Biochemist: What surface does the binder cover on SpoAB, the stage III sporulation protein from Sporomusaceae?

The target sequence: MWLKLTGSVLIVAAGSLFGFELAKRYIERPKQIRQLMNGIRSLQSYIHYAAMPLSEAFSQAARGVAAPVSDLLTATGAIMQKDTYLTPQEAITLAVKEMRCRLALNKAEVDDLILFAANLGFMNREEQQKYCGMILSQLEKYEQEALKVKEQNVTMYRYLGVCGGLTLVILIL

The starting minibinder: SEEKKKKLEELLDFAEYFFYVLIKYVVKDQGLFDDDEIDDFVDEMMDEDSPIYKIMVIGMEFVLN

Predicted structure:
């Protein structure tokens, strides 16, 4: 009796933690999109106005944004410095792969960063500014959508975790 | 015992599957997760070092006794 009651409470607690972690992703997603936008602005500035090497530009841009986006940019720069034969696309892909669990960014936002980095060598500075503006506008749209989803869903998913834990207990008992 | 360990493993696999289905069925249409990310998220939550996994294991051990 006491062991089953205590075990049931622990299982519900685990389900509740799962729901809170899921809700945390909703909370973090708009923040991480905003930080990515800030990082891209910094990258453009360092590359365009300071003529900074790309690996160094990523490391410097990372200083201006919060974790985990800061860590993503730092890892990308480090990968490019270590393996000079990797394209920026490959470096970003590897960095995201290493950090996927810490990121609330979807493939769409990562692809925008990759697309930004992939076109740096193919455009003059005026074309890069227009292209960067387009990417930032798309990311701002994603941020606004994520804020709306966050406001609508965070409380629901916290309860979903609790209810999921209770359901699991019922199915096991 | 071996039977108890086997049943515990089956329950943990069921719990992982349950959370996977819950995310996939309930959350999929809201764009929070790409298809591959659902598997990774559940695997992280049910990793041996995760507090969620540790609490779940202890809870299931108590229920089985």
């Amino acid at each position: 009796m006491w062991l089953k009651l205590t075990g049931s409470v622990l299982i519900v607690a685990a389900g509740s933690l799962f729901g809170f972690e899921l809700a945390k992703r909703y909370i973090e997603r708009p923040k991480q999109i905003r930080q990515l936008m800030n990082g891209i602005r910094s990258l453009q500035s360092y590359i365009h106005y300071a003529a900074m090497p790309l690996s160094e530009a990523f490391s410097q841009a990372a200083r201006g944004v919060a974790a985990p986006v800061s860590d993503l940019l730092t890892a990308t720069g480090a990968i490019m410095q270590k393996d000079t034969y990797l394209t920026p696309q490959e470096a970003i892909t590897l960095a995201v792969k290493e950090m996927r669990c810490r990121l609330a960014l979807n493939k769409a936002e990562v692809d925008d960063l990759i697309l930004f980095a992939a076109n740096l060598g193919f455009m003059n500075r005026e074309e890069q500014q227009k292209y960067c503006g387009m990417i930032l506008s798309q990311l701002e749209k994603y941020e606004q959508e994520a804020l709306k989803v966050k406001e609508q869903n965070v409380t629901m998913y916290r309860y979903l975790g609790v209810c999921g834990g209770l359901t699991l207990v019922i199915l096991i008992l | 015992s071996e039977e108890k360990k086997k049943k515990l493993e089956e329950l943990l696999d069921f719990a992982e599957y349950f959370f996977y289905v819950l995310i996939k069925y309930v959350v999929k249409d809201q764009g929070l997760f790409d298809d591959d990310e659902i598997d990774d998220f559940v695997d992280e939550m049910m990793d041996e070092d995760s507090p969620i996994y540790k609490i779940m294991v202890i809870g299931m051990e108590f229920v089985l006794n």

Structural biologist: A largely hydrophobic, helical face, with arginines and tyrosines at one end. Every structure here, and every gain, loss or tie in binding, is a computational estimate rather than a measurement.

Biochemist: How does lysine in place of the binder's loop residue Leu32 look for binding?

Structural biologist: Unremarkable, with predicted binding about unchanged. Leucine lies against target Arg25 and Tyr26, whereas lysine finds no lasting partner. The binder shifts and its Val26 gains contacts, perhaps compensating. The starting design remains the current lead.

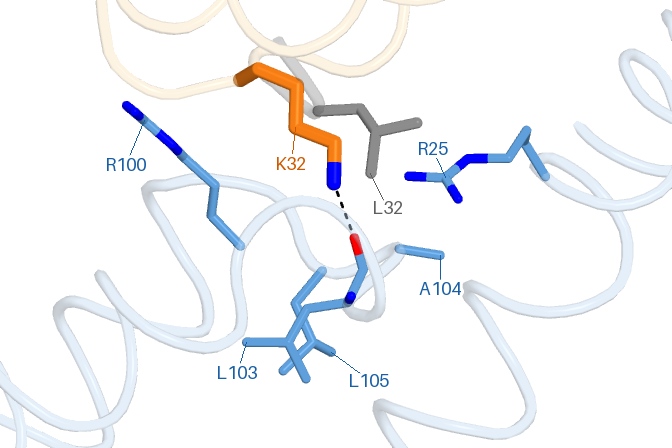
Lysine replacing Leu32 near target Arg25 and Arg100, old binder overlaid on the new pose, with the old side chain gray, the new orange and target residues blue. Dashes in these pictures mark polar contacts in a single prediction; the text counts only contacts that most of the models share.

Biochemist: Do methionine in place of Phe33, aspartate in place of Glu37 and leucine in place of Val63 improve binding, or are they a liability?

Structural biologist: They improve predicted binding, giving a new lead. Met33 loses target Leu22, and Asp37 moves the salt bridge from target Arg25 to Arg100. In the third helix, Leu63 reaches beyond target Gly7 to Lys4, Ile11 and Ile172. No mutation can take sole credit.

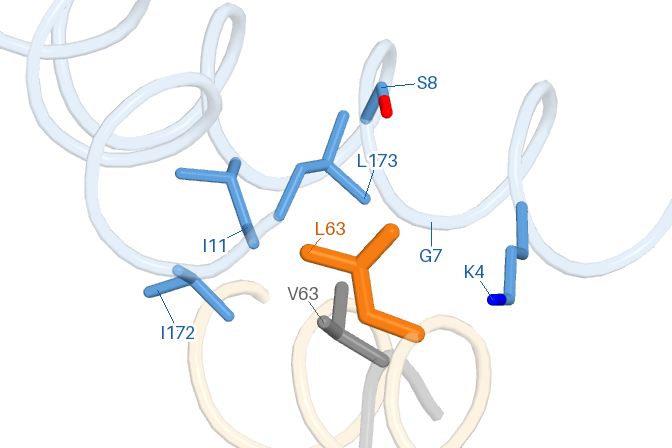
Leucine replacing Val63, with target Lys4, Gly7, Ile11 and Ile172.

Biochemist: Is the variant with tyrosine in place of Phe62 a weaker or stronger partner?

Structural biologist: Apparently neither, in the model, so the lead stands. Both rings cover target Leu3, Thr6, Gly7 and Leu10; the hydroxyl adds no evident partner.

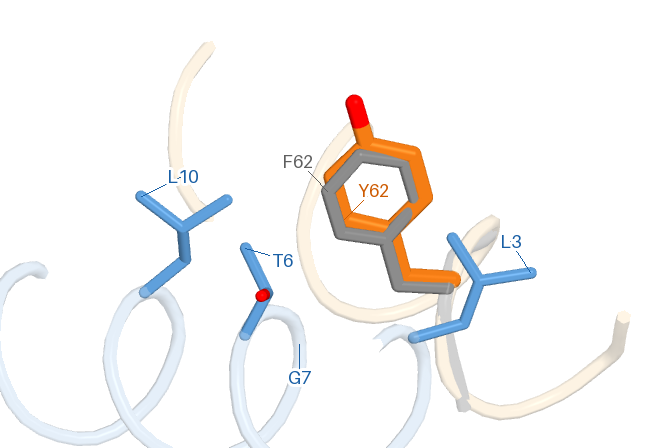
Tyrosine replacing Phe62, with target Leu3, Thr6, Gly7 and Leu10.

Biochemist: Tell me what alanine in place of Val26, threonine in place of Val27 and aspartate in place of Gln30 do to affinity.

Structural biologist: They raise predicted affinity, and all are carried forward. Ala26 trades side-chain packing for a backbone hydrogen bond to target Tyr157, and Thr27 adds target Leu22. In the loop, Asp30 exchanges a hydrogen bond to target Asn153 for bonds to Tyr26 and Tyr157. Carboxylates suit tyrosine hydroxyls, which may contribute.

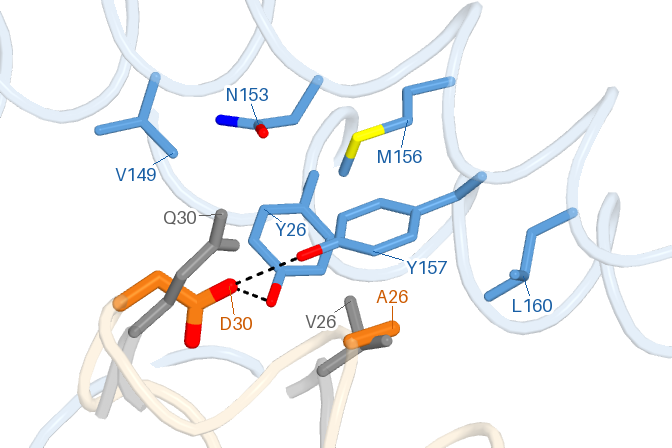
Aspartate replacing Gln30 and alanine replacing Val26, with target Tyr26, Asn153 and Tyr157.

Biochemist: Explain briefly how valine back in place of Leu63 changes binding.

Structural biologist: It leaves predicted binding about as is, though valine keeps only target Gly7. Leucine stays, but its extra reach may not explain the earlier gain.

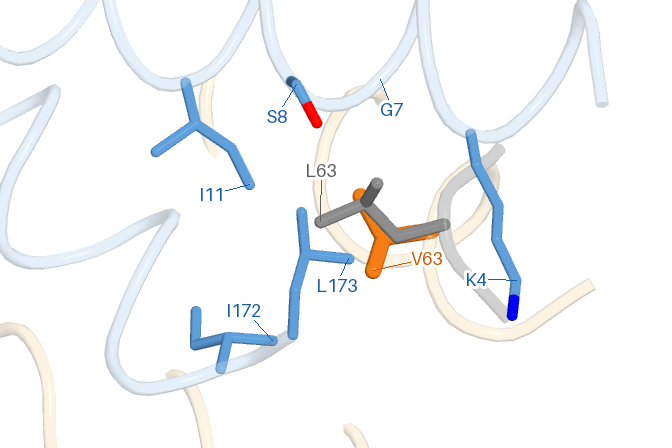
Valine replacing Leu63, with target Lys4, Gly7, Ile11 and Ile172.

Biochemist: Tell me plainly whether phenylalanine in place of Ala15, leucine in place of Met45 and leucine in place of Gly59 help or harm.

Structural biologist: They harm predicted binding severely, leaving no reliable arrangement of the complex. In the current lead, Ala15 meets target Leu168, Met45 meets target Phe18 and Glu21, and Gly59 skims target Gly7, Leu10 and Ile11. Bulk at either small position might force the helices apart.

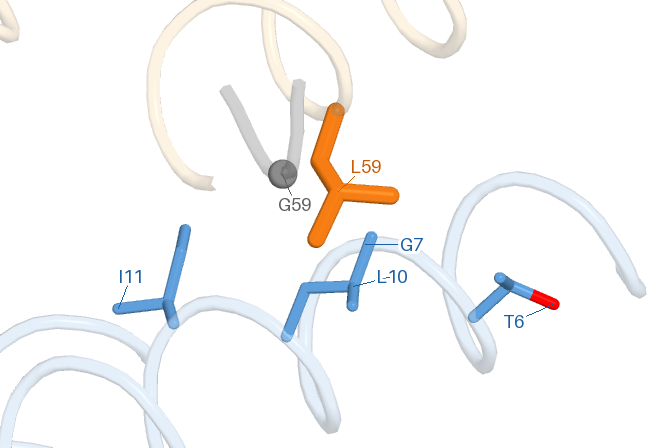
Leucine replacing Gly59, overlaid on the earlier pose, near target Gly7, Leu10 and Ile11.

Biochemist: How do leucine in place of Phe18, tyrosine in place of Asp34 and tyrosine in place of Phe62 look?

Structural biologist: Poor; predicted binding deteriorates. In the first helix, Leu18 keeps target Thr167 and Leu168 but loses Gly164 and Leu171. Position 34 hardly engages either way, and Tyr62 was neutral alone, so I suspect the missing ring at 18.

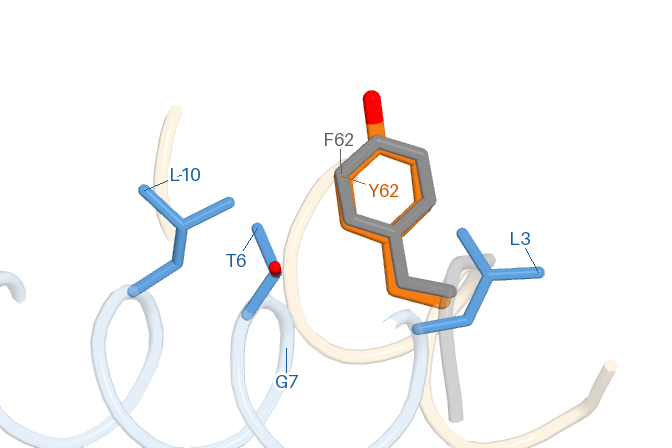
Tyrosine replacing Phe62, beside target Leu3, Thr6, Gly7 and Leu10.

Biochemist: Does phenylalanine in place of Leu32 improve binding, or is it a liability?

Structural biologist: It improves modelled binding and joins the lead. Leucine by now touches only target Tyr26; phenylalanine also reaches Arg25, Arg29 and Ala104. A flat ring suits arginine and tyrosine neighbours, plausibly outweighing the loss of Ala26's hydrogen bond.

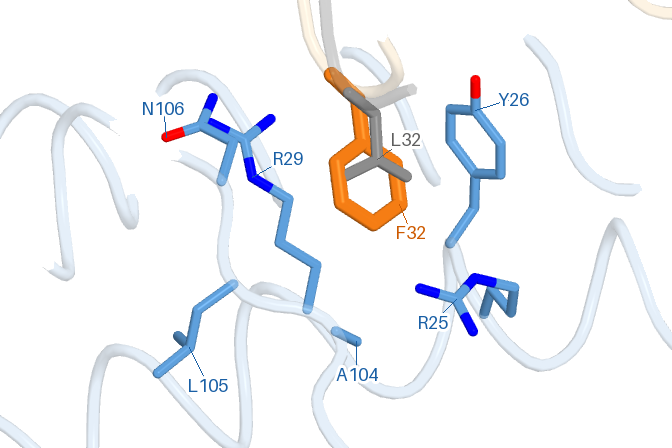
Phenylalanine replacing Leu32, with target Arg25, Tyr26, Arg29 and Ala104.

Biochemist: With lysine in place of Leu22, leucine in place of Ile23 and aspartate in place of Gly59, is the binder weaker or stronger?

Structural biologist: Much weaker, the prediction suggests, with no dependable docking. The binder's Leu22 normally contacts target Leu160, and its Ile23 contacts target Phe18 and Leu22. Charges at 22 and 59 would face greasy surface, probably at a cost.

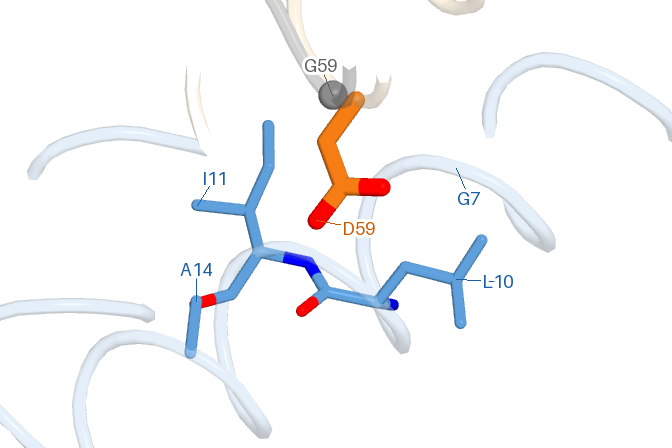
Aspartate replacing Gly59, near target Gly7, Leu10, Ile11 and Ala14.

Biochemist: What does histidine in place of Phe19 do to affinity?

Structural biologist: It lowers predicted affinity sharply, and the binder's placement becomes uncertain. Phe19 rests against target Gly15, Phe18 and Gly164. Glycines leave room for a hydrophobic ring, and polar histidine probably fills it poorly.

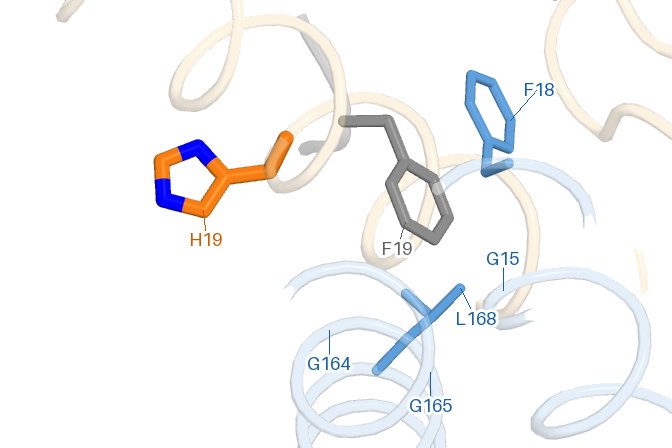
Histidine replacing Phe19, overlaid on the earlier pose, near target Gly15, Phe18 and Gly164.

Biochemist: How do aspartate in place of Ala15, aspartate in place of Glu44 and alanine in place of Gly59 change binding?

Structural biologist: They erode predicted binding badly, with no trustworthy complex. Glu44 ordinarily touches target Cys101. Asp15 would put charge beside target Leu168, and even a methyl might crowd position 59, but I can't separate these effects.

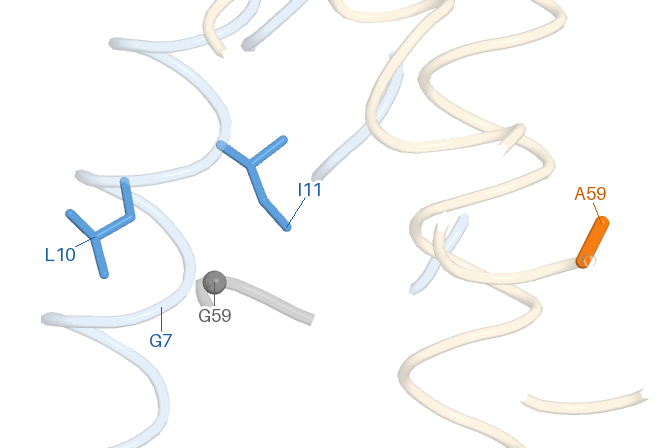
Alanine replacing Gly59, overlaid on the earlier pose, near target Gly7, Leu10 and Ile11.

Biochemist: Do tyrosine in place of Phe19, isoleucine in place of Phe32 and leucine in place of Ile52 help or harm?

Structural biologist: They harm predicted binding greatly. Tyr19 loses both target glycines, Ile32 loses target Arg25 and Ala104, and Leu52 retains target Ala14, Leu17 and Phe18. That points toward the two phenylalanine replacements.

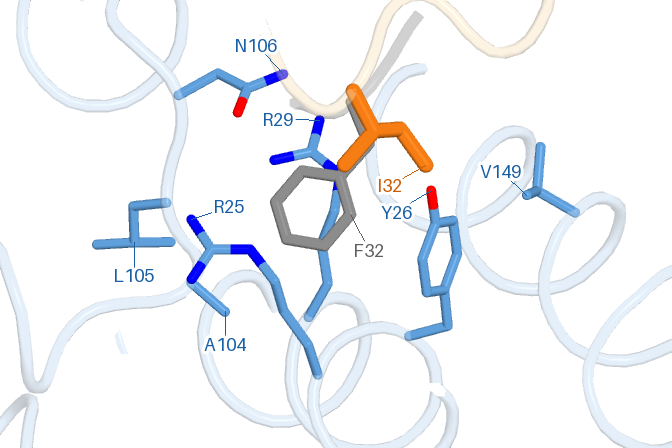
Isoleucine replacing Phe32, with target Arg25, Tyr26, Arg29 and Ala104.

Biochemist: How does tryptophan in place of Phe62 look?

Structural biologist: Unremarkable; computed binding holds about level. The larger ring covers the same target residues, so this site seems tolerant among aromatics. Phenylalanine stays.

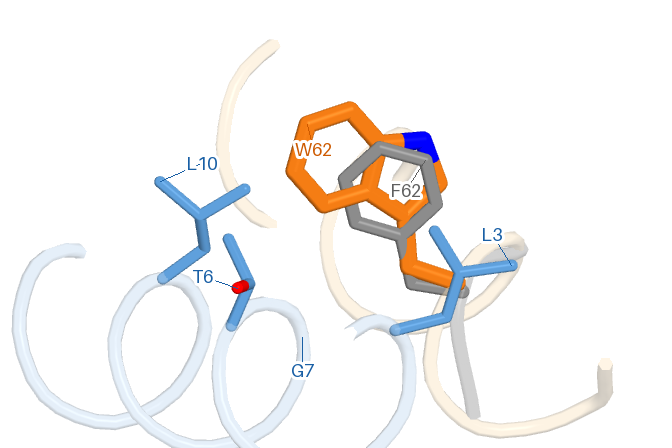
Tryptophan replacing Phe62, with target Leu3, Thr6, Gly7 and Leu10.

Biochemist: Is phenylalanine in place of Met56 an improvement or a liability?

Structural biologist: Neither; it's predicted to be neutral. This third-helix position keeps target Ile11, Ala14 and Leu168 and adds Phe18, without evident benefit. Methionine stays.

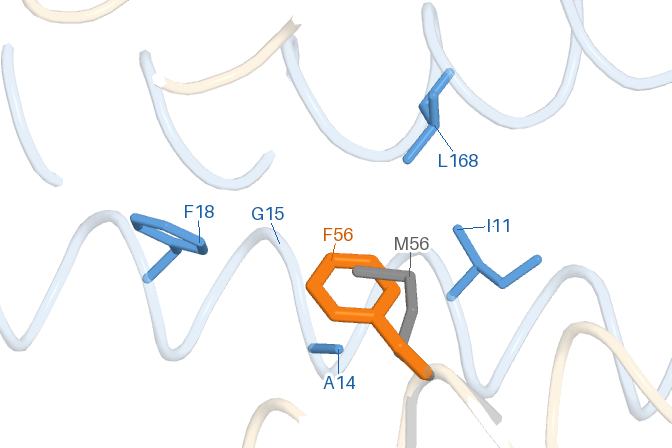
Phenylalanine replacing Met56, with target Ile11, Ala14, Phe18 and Leu168.

Biochemist: Is the variant with only aspartate in place of Ala15 weaker or stronger?

Structural biologist: Weaker, it appears from the model. It still touches target Leu168, but a carboxylate likely pays for shedding water there. The drop is milder than when Asp44 and Ala59 accompanied it, implicating at least one of them too.

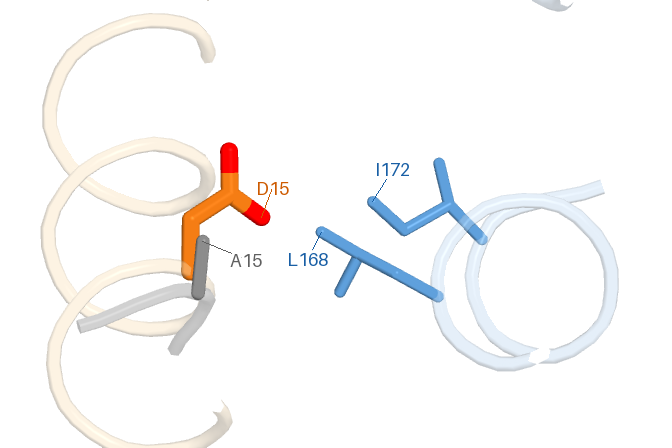
Aspartate replacing Ala15, with target Leu168 and Ile172.

Biochemist: Tell me what valine in place of Thr27, glutamine in place of Asp30 and glutamate in place of Asp37 do to affinity.

Structural biologist: These reversions lower predicted affinity steeply. Val27 still meets target Tyr157, but Gln30 hydrogen-bonds to target Tyr26 and Asn153, abandoning Tyr157. Glu37 loses the salt bridge to target Arg100 despite keeping its charge, so side-chain length may matter.

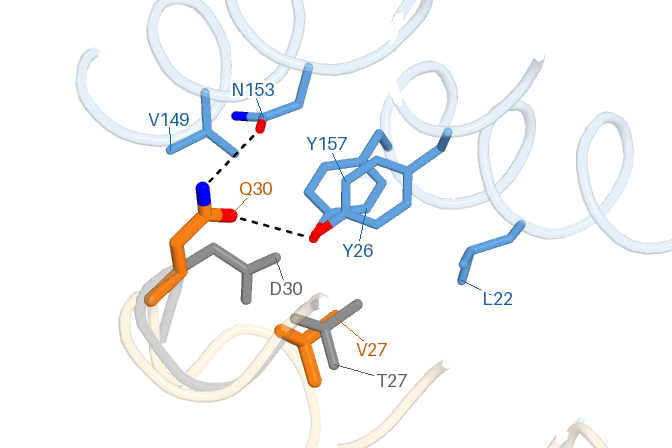
Glutamine replacing Asp30 and valine replacing Thr27, with target Tyr26, Asn153 and Tyr157.

Biochemist: Explain how asparagine in place of Asp30, tyrosine in place of Met33 and aspartate in place of Glu44 change binding.

Structural biologist: They erode computed binding. Asn30 has just a backbone hydrogen bond to target Tyr26, while Asp44 keeps target Cys101. Unlike the loosely engaged methionine, Tyr33 reaches target Val96, Lys107 and Val110, but the binder's Phe32 leaves target Tyr26, Arg29 and Ala104. That trade may be unfavorable.

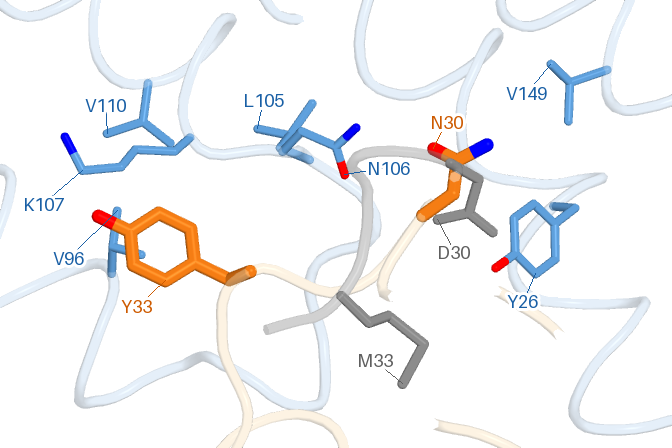
Asparagine replacing Asp30 and tyrosine replacing Met33, old binder overlaid on the new pose, near target Tyr26, Val96 and Lys107.

Biochemist: Plainly, do valine in place of Ala26, histidine in place of Phe32 and leucine in place of Met60 help or harm?

Structural biologist: They harm, by prediction. Val26 adds target Tyr157, and Leu60 settles against target Ile11. His32 hydrogen-bonds to target Arg29 but gives up Arg25 and Ala104, possibly the costlier change.

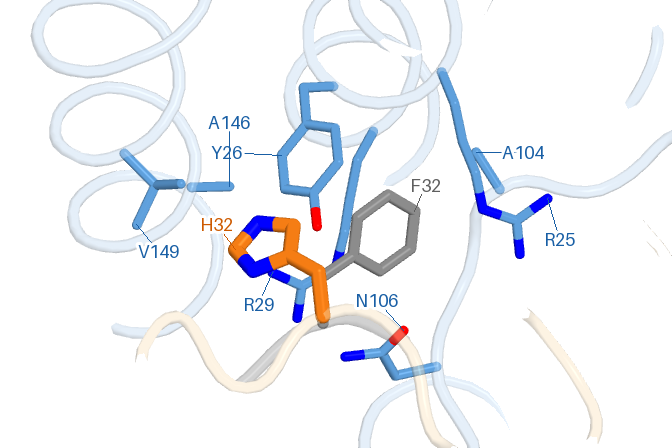
Histidine replacing Phe32, with target Arg25, Tyr26, Arg29 and Ala104.

Biochemist: How does serine in place of Phe41 look?

Structural biologist: Very poor; predicted binding falls steeply. From the second helix, Phe41 spans target Phe18, Glu21, Leu22 and Arg25. Serine holds none of them, presumably leaving a gap, and the binder's Ala26 and Asp30 lose packing too.

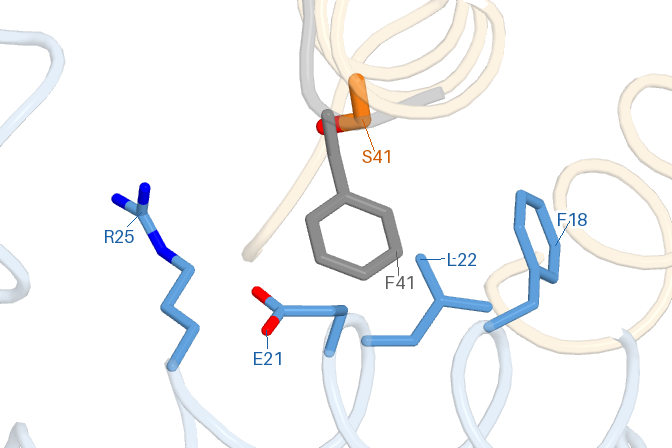
Serine replacing Phe41, with target Phe18, Glu21, Leu22 and Arg25.

Biochemist: Which design comes out best overall?

Structural biologist: The lead carrying Ala26, Thr27, Asp30, Phe32, Met33, Asp37 and Leu63. It is predicted to bind far better than the start, with a confidently modelled interface.

Its sequence: SEEKKKKLEELLDFAEYFFYVLIKYATKDDGFMDDDDIDDFVDEMMDEDSPIYKIMVIGMEFLLN

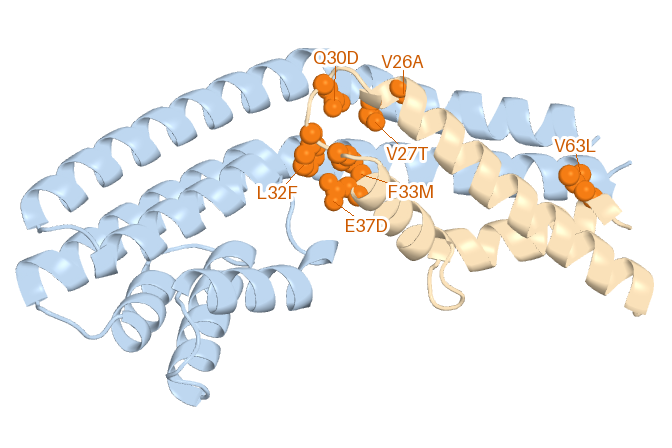
The final complex, target pale blue and binder pale orange, with side chains that differ from the start as orange spheres.

Biochemist: So what does this target want from a binder?

Structural biologist: The predictions favor phenylalanine at binder positions 19 and 41, flanking target Phe18, and at 32, among the target's Arg25, Tyr26 and Arg29. On evidence from combined mutations, they also favor phenylalanine at 18, aspartate at 30 for the target's tyrosines, and aspartate at 37 for its Arg100. Positions 56, 62 and 63 tolerate the similar side chains tried, without gain.

They disfavor charge at 15 and small or polar replacements for the rings at 19 and 41. Binder position 22 is probably best left hydrophobic and 59 left as glycine, though neither was changed alone.